The target is the ApaG domain of human F-box only protein 3: VATTGDITVSVSTSFLPELSSVHPPHYFFTYRIRIEMSKDALPEKACQLDSRYWRITNAKGDVEEVQGPGVVGEFPIISPGRVYEYTSCTTFSTTSGYMEGYYTFHFLYFKDKIFNVAIPRFHMACPTFRV

The starting antibody Fv, numbered sequentially along each chain: VH: QVQLQESGAGLVKPSETLSLTCGVAGGSVGGANNSWIRQPPGKGLEWIGEIRLFGETNYNPSLKSRVTISVDTSKSQFSLKLSSVTAADTAVYYCARVDHRLHSERVFAYWGQGTLVTVSS VL: DIQMTQSPSILSASVGDRVTITCRASQSIRGLLAWYQQKPGKAPTLVIYDASKLHSGVPSRFSGTESGTEFTLTISSLQPDDFATYYCQQGKGSSITFGQGTKLEIK

Backbone model:
Amino acid sequence: VATTGDITVSVSTSFLPELSSVHPPHYFFTYRIRIEMSKDALPEKACQLDSRYWRITNAKGDVEEVQGPGVVGEFPIISPGRVYEYTSCTTFSTTSGYMEGYYTFHFLYFKDKIFNVAIPRFHMACPTFRV
Amino acid sequence: QVQLQESGAGLVKPSETLSLTCGVAGGSVGGANNSWIRQPPGKGLEWIGEIRLFGETNYNPSLKSRVTISVDTSKSQFSLKLSSVTAADTAVYYCARVDHRLHSERVFAYWGQGTLVTVSS
Amino acid sequence: DIQMTQSPSILSASVGDRVTITCRASQSIRGLLAWYQQKPGKAPTLVIYDASKLHSGVPSRFSGTESGTEFTLTISSLQPDDFATYYCQQGKGSSITFGQGTKLEIK
């Protein structure tokens, strides 16, 4: 969980063994993101998600960076009291890894004003392999 | 690498149901968004619909009343049924799939070879 | 539903030419645009995704740009292997649409 201004980002993860393999090593995880703004936030804080950035690190220290438009083909508007959720996936060639990054938003009423909302580092690990 | 292969009857009578299956090799059928796309002879590409990683389906609005896309994880396959076909449904049918490593859920990195389905009496 | 309009429908060019194919969206799609190459009798292959990202194995002479609702595919120095039909594809929201195609022919 991380809060940037009036926006809170929460993450939960799952390992899916049915979509994974050992040979070749391919460990499949889902993650669910919850983006919410306090209902007490001022109406002028309403904003729209423009892009995402991810830094994805496996247990060997290999890093992949992702920059792309929107999330899951959408550009959600986040306003006071709004909750937006989506689920996506990642894979690692190692039994564990982590993701971190940020979303870039603009304010709806001040479109020249852009800002980043942190995505907290979250770890994913296969339950059958303890580190 | 993931490989896709369409199969099914190449000839379908008018008013009947077109039924195709896409076999997924080199990966799990449930590990990415899968789509059906068609191309009438000499014409452009038309997206039919998709079945997403989590089972949600989205269909082309112009076809949605006639389309069903489903997954059989035990056979590593996903399928298309298109009901009440006419000659206008004659096309090469492709299955296609995203590559999750591109981190872009709406882009087709993998395509089958395509199979021609002719609707004729 | 988002309409994708390609121009030109047919483009004649010679090896070594710089060519540009344009695709216009009927509304904002904010970079959710892919380009595909298709040769006769073959399935399409991915060239560009997210408007400007080059797919693995695609030669660097291919590039994509975005300006508002207008997207371009550029081939900087046309090679014999590049004569094909090109399709743009939008991926915003729950529906996917393709442009009508641009056939790139040898002059």

All structures and binding effects here were predicted by computer, not measured.

## Step 1: Two aromatic rings

Heavy-chain E105F replaced a glutamate that touched target Val72 and hydrogen-bonded to Ser88, while light-chain D50Y replaced an aspartate resting on target Pro69. These swaps were predicted to make a much weaker binder.

Phe105 lay against target Val72 and Gly73, and Tyr50 reached target Arg52, Gly68 and Pro69. However, heavy-chain contacts with target Phe28 and Thr30 disappeared, suggesting that the added bulk shifted the fit.

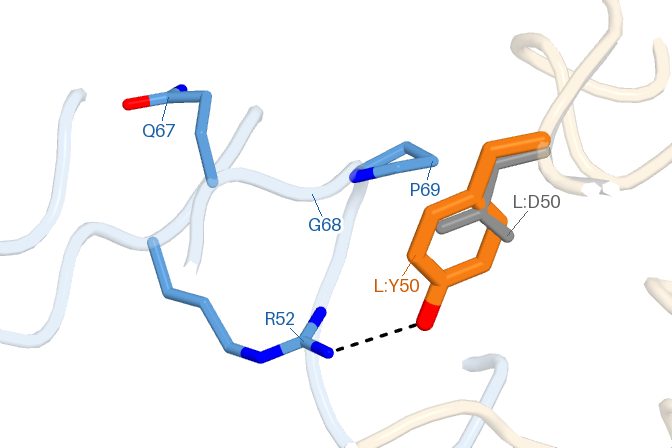
Light-chain D50Y near target Arg52, Gly68 and Pro69, with the old side chain gray, the new one orange and target residues blue. Each close-up shows one of several predicted models, with close polar atoms joined by dashes; the text follows the consensus of the predictions, so the two can differ.

## Step 2: Larger light-chain residues

Light-chain L32F changed a leucine nestled against target Pro69, Gly73 and Phe75, and light-chain G91Q a glycine grazing target Gly73. The model suggested far lower affinity.

No reliable bound structure emerged, so crowding is only a guess. The starting design remained the running best.

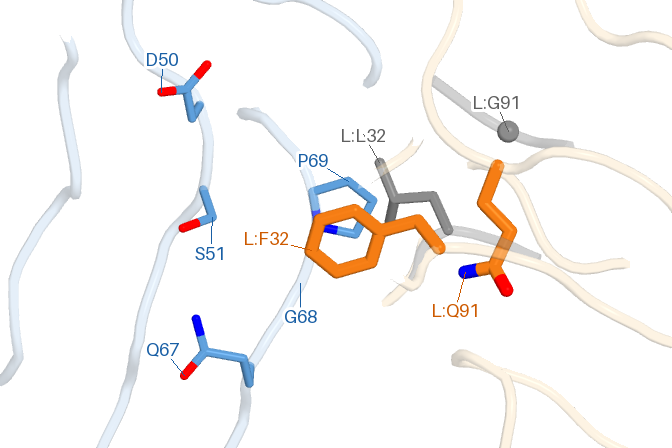
Light-chain L32F and G91Q near target Gln67, Gly68 and Pro69, with the old binder overlaid on the new pose.

## Step 3: Arginine in CDR-H3

The heavy chain received N34S and H103R. Asn34 had no stable target contact, whereas His103 touched target Val66 and hydrogen-bonded to Glu64 and, through its backbone, Arg52. What the pair did, in the prediction, was reduce binding.

Arg103 formed a salt bridge with target Glu64 and a hydrogen bond to Thr90. Lost light-chain contacts with target Gln48 and Pro69 may have outweighed those gains.

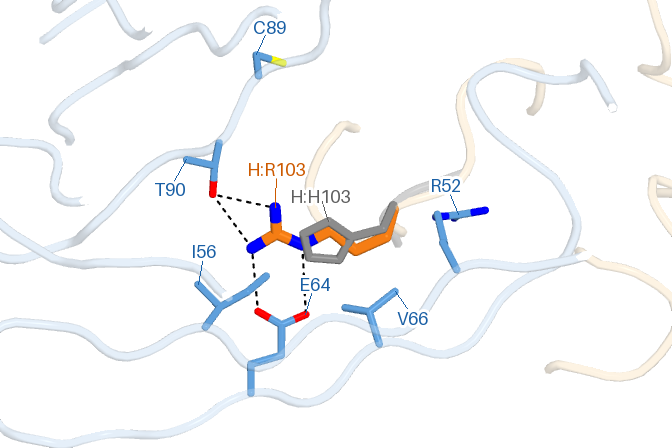
Heavy-chain H103R beside target Arg52, Glu64, Val66 and Thr90.

## Step 4: Arginine and valine

Heavy-chain G30R replaced a glycine skimming target Leu19, and H100V a histidine hydrogen-bonded to target Thr91. Following these swaps, the binder was expected to hold on more tightly, and it became the running best.

Arg30 formed a salt bridge with target Glu18, while Val100 settled against target Cys89. Charge pairing, a compact nonpolar contact or both could explain the gain.

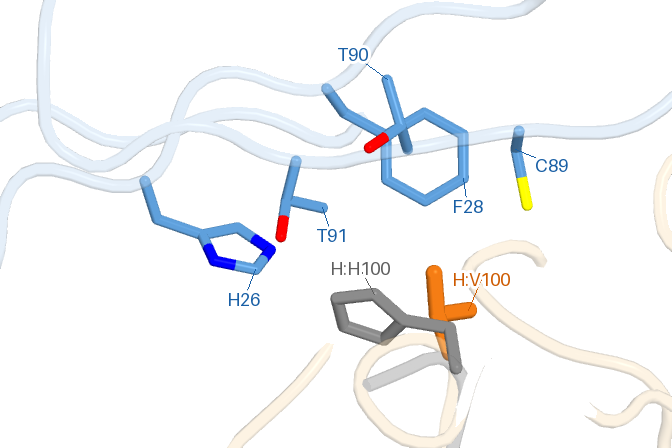
Heavy-chain H100V beside target Cys89, Thr90 and Thr91.

## Step 5: Phenylalanine and proline

Heavy-chain L53F changed a leucine touching target Phe28, and E105P the glutamate at target Val72 and Ser88. Carrying both, the binder had poorer computed binding than the running best.

Phe53 spread across target Phe28, Thr30 and Cys89. Pro105 could not hydrogen-bond to target Ser88, and polar links to target Glu18 and Glu64 also vanished, perhaps costing more than the ring added.

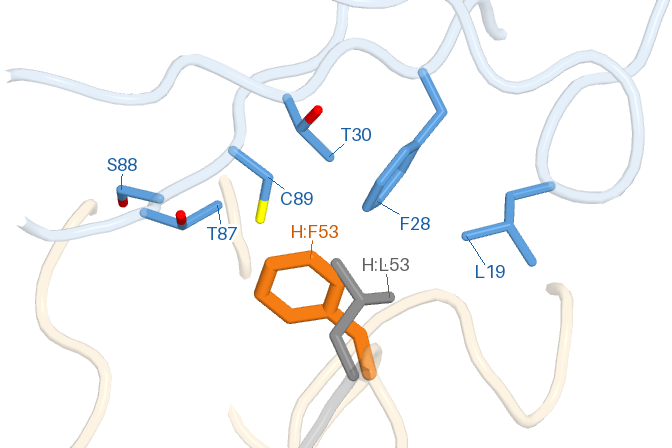
Heavy-chain L53F among target Phe28, Thr30 and Cys89.

## Step 6: Replacing two glycines

Heavy-chain G31I altered a glycine brushing target Leu19 and Phe28, and light-chain G91Q the one near target Gly73. The swaps left a weaker predicted binder.

Ile31 pressed against both of its target neighbors, but Gln91 added little. Hydrogen bonds to target Glu64 and Ser88 were lost, hinting that the loops fit better with small, flexible glycine.

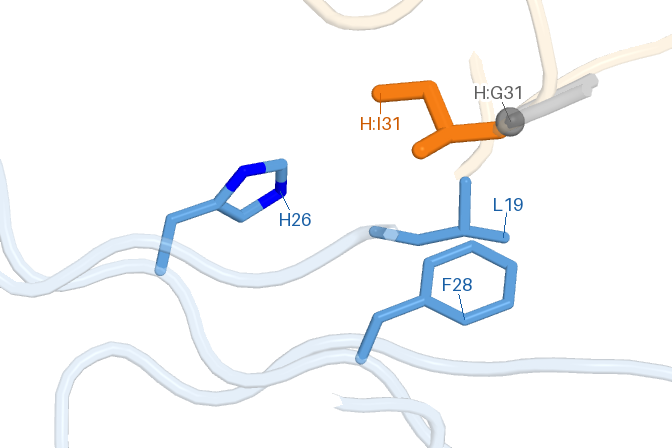
Heavy-chain G31I beside target Leu19, His26 and Phe28.

## Step 7: Two lysines and an asparagine

Heavy-chain H103K changed the histidine at target Arg52, Glu64 and Val66. Light-chain R30K replaced an arginine contacting target Asp50 and Phe75, and L32N the leucine on target Pro69, Gly73 and Phe75. Modelled affinity fell sharply.

The binder could not be placed with confidence. Polar asparagine may suit that nonpolar patch poorly, but no single swap can be blamed.

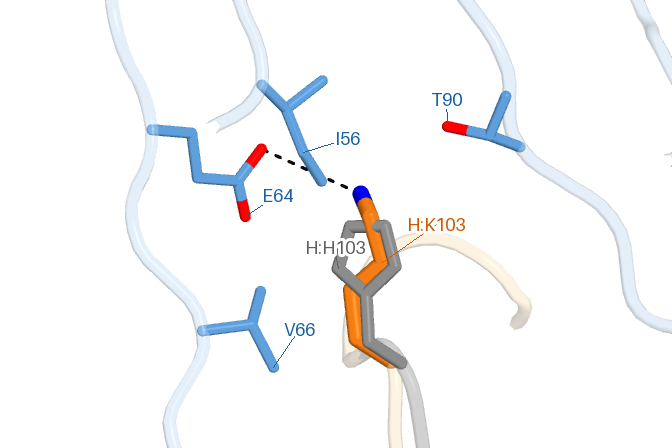
Heavy-chain H103K with target Ile56, Glu64 and Val66.

## Step 8: Phenylalanine and glycine

Heavy-chain L53F again replaced the leucine on target Phe28, now alongside light-chain R30G, which removed the arginine salt-bridged to target Asp50. The predicted effect was a slight boost in binding, and both were kept.

Phe53 covered target Phe28, Thr30, Ser88 and Cys89, while light-chain Gly30 hardly reached the target. The ring's broad contact with these strands plausibly made up for the missing salt bridge.

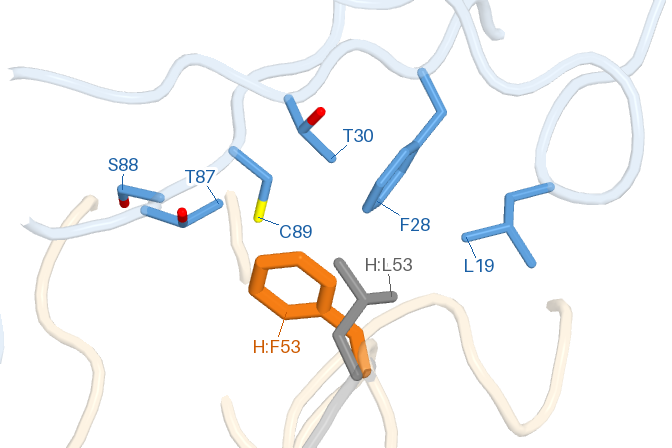
Heavy-chain L53F with target Phe28, Thr30, Ser88 and Cys89.

## Step 9: Three original residues

The heavy chain took R30G, F53L and V100H. Arg30 had contacted target Glu18 and Leu19, Phe53 the strands around target Phe28, and Val100 target Cys89. After these reversions, the design was predicted to bind less tightly.

His100 touched target Phe28, Cys89 and Thr91, but Gly30 and Leu53 made only glancing contact. Losing the salt bridge and the ring's coverage probably contributed.

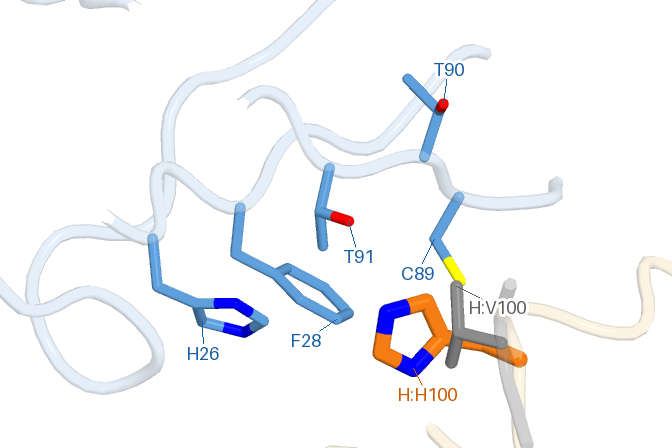
Heavy-chain V100H near target Phe28, Cys89 and Thr91.

## Step 10: Smaller side chains

Next came heavy-chain S28A, F54L and S104A. Ser28 rested on target Leu19, while Phe54 and Ser104 only grazed target Thr87 and Arg52, respectively. With all three, the binder was slightly improved in predicted binding and became the running best.

Ala28 stayed on target Leu19, Leu54 fitted against target Thr87, and Ala104 made no lasting contact. Alanine may better match a greasy neighbor, and leucine may sit more easily than the ring did.

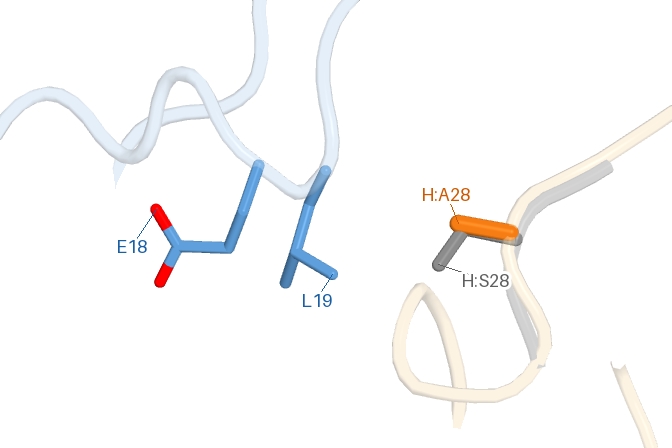
Heavy-chain S28A beside target Glu18 and Leu19.

## Step 11: Lysine and proline

Heavy-chain R52K changed an arginine that scarcely met target Val72, and E105P the glutamate contacting target Val72 and Ser88. The swaps were predicted to give a roughly equal binder and were not kept.

Lys52 had no steady partner and Pro105 only skimmed target Val72, but heavy-chain Arg106 now met target Gly73. That may have offset the lost hydrogen bond to target Ser88.

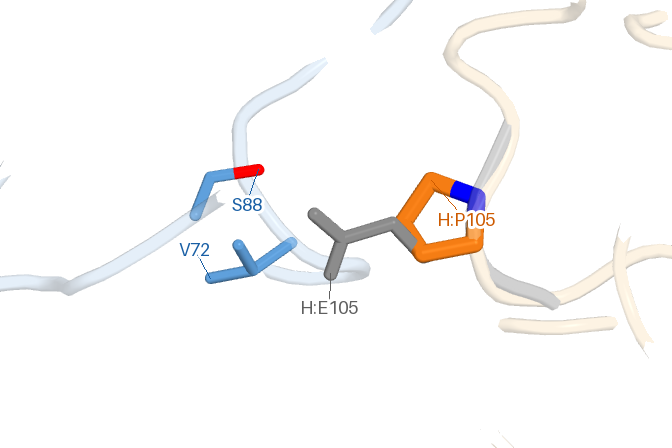
Heavy-chain E105P near target Val72 and Ser88.

## Step 12: Three fewer charges

Heavy-chain R30S and R101L replaced arginines salt-bridged to target Glu18 and Glu64, respectively, while E105S shortened the glutamate at target Ser88. The model put affinity lower than before.

Ser105 hydrogen-bonded to the backbone of target Gly73, but Ser30 and Leu101 made only faint contact. Losing both salt bridges is a likely explanation.

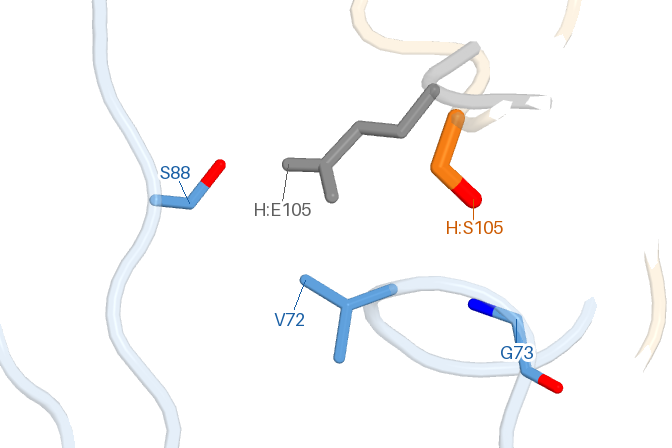
Heavy-chain E105S with target Val72, Gly73 and Ser88.

## Step 13: One reversion per chain

Heavy-chain V100H replaced the valine on target Cys89 and Thr90, and light-chain G30R the glycine brushing target Pro69 and Phe75. Together they reduced predicted binding.

His100 regained its hydrogen bond to target Thr91, and the arginine its links to target Gln48, Asp50 and Phe75. Yet heavy-chain Phe53 lost target Phe28 and Thr30, packing that may matter more.

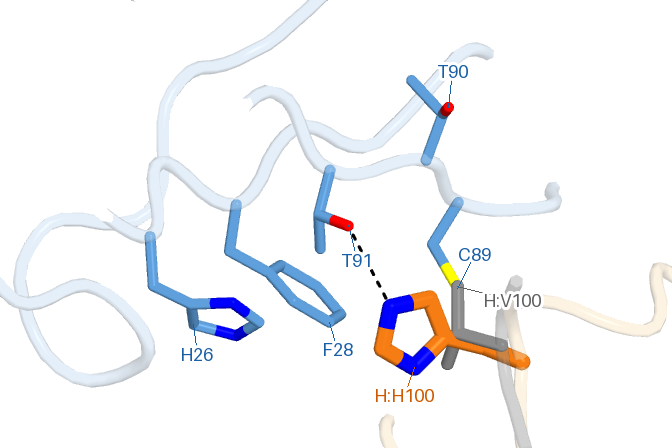
Heavy-chain V100H beside target Cys89, Thr90 and Thr91.

## Step 14: Two acidic residues

Heavy-chain F53D replaced the ring spanning target Phe28, Thr30, Ser88 and Cys89, and H103E the histidine at target Arg52, Ile56 and Val66. Following these swaps, the binder was expected to bind far less tightly.

Glu103 found a hydrogen bond to target Tyr31, but Asp53 merely grazed target Cys89, and hydrogen bonds to target Ser88 and Gly73 broke. Aspartate probably cannot substitute for a broad nonpolar ring, and target Glu64 may repel the new glutamate.

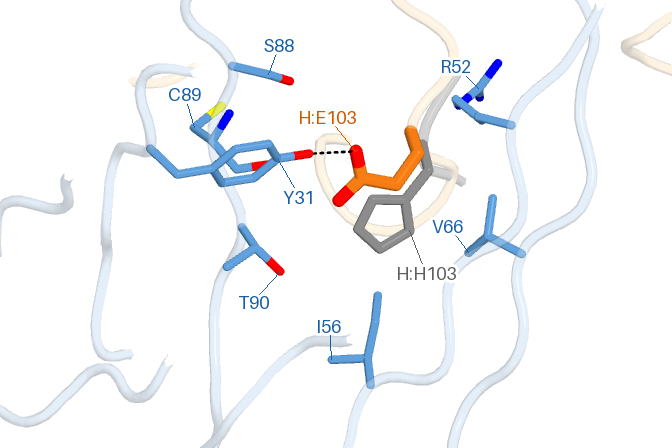
Heavy-chain H103E among target Tyr31, Arg52, Ile56 and Val66.

## What this target wants

The overall best came from step 10 and was predicted to bind far better than the start. It carried heavy-chain S28A, G30R, L53F, F54L, H100V and S104A, plus light-chain R30G.

The final sequence: VH: QVQLQESGAGLVKPSETLSLTCGVAGGAVRGANNSWIRQPPGKGLEWIGEIRFLGETNYNPSLKSRVTISVDTSKSQFSLKLSSVTAADTAVYYCARVDVRLHAERVFAYWGQGTLVTVSS VL: DIQMTQSPSILSASVGDRVTITCRASQSIGGLLAWYQQKPGKAPTLVIYDASKLHSGVPSRFSGTESGTEFTLTISSLQPDDFATYYCQQGKGSSITFGQGTKLEIK

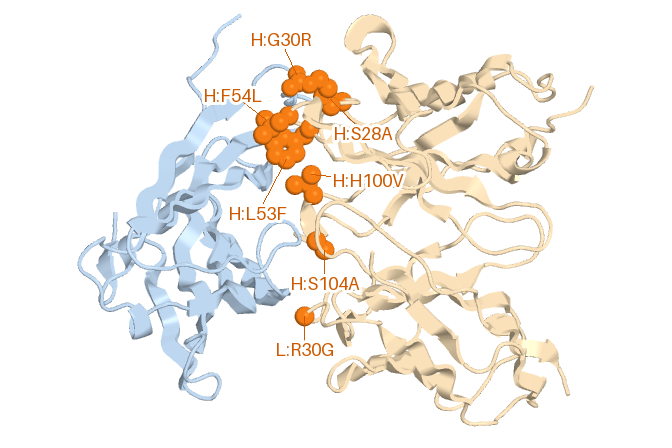
The final complex, with the target pale blue, the binder pale orange and side chains that differ from the start as orange spheres.

No swap was tested alone, so preferences at individual positions are inferences. On the heavy chain, the predictions favor nonpolar side chains against the target's strands: broad Phe53 over target Phe28, Thr30, Ser88 and Cys89, Leu54 on target Thr87, and compact Val100 on target Cys89 and Thr90. They also favor heavy-chain Arg30 and Arg101 opposite target Glu18 and Glu64, small Ala28 on target Leu19, and His103 against target Ile56 and Val66. On the light chain, they favor Leu32 on target Pro69, Gly73 and Phe75, supported by a backbone hydrogen bond from Gly93 to target Gly73.

The predictions disfavored designs that removed those heavy-chain arginines, restored heavy-chain His100, or put charged residues at heavy-chain positions 53 or 103. They also argue for caution about adding bulk near target Pro69 and Gly73, or making light-chain position 32 polar. Throughout, a new contact seemed to be worth little if the existing interface loosened to make room for it.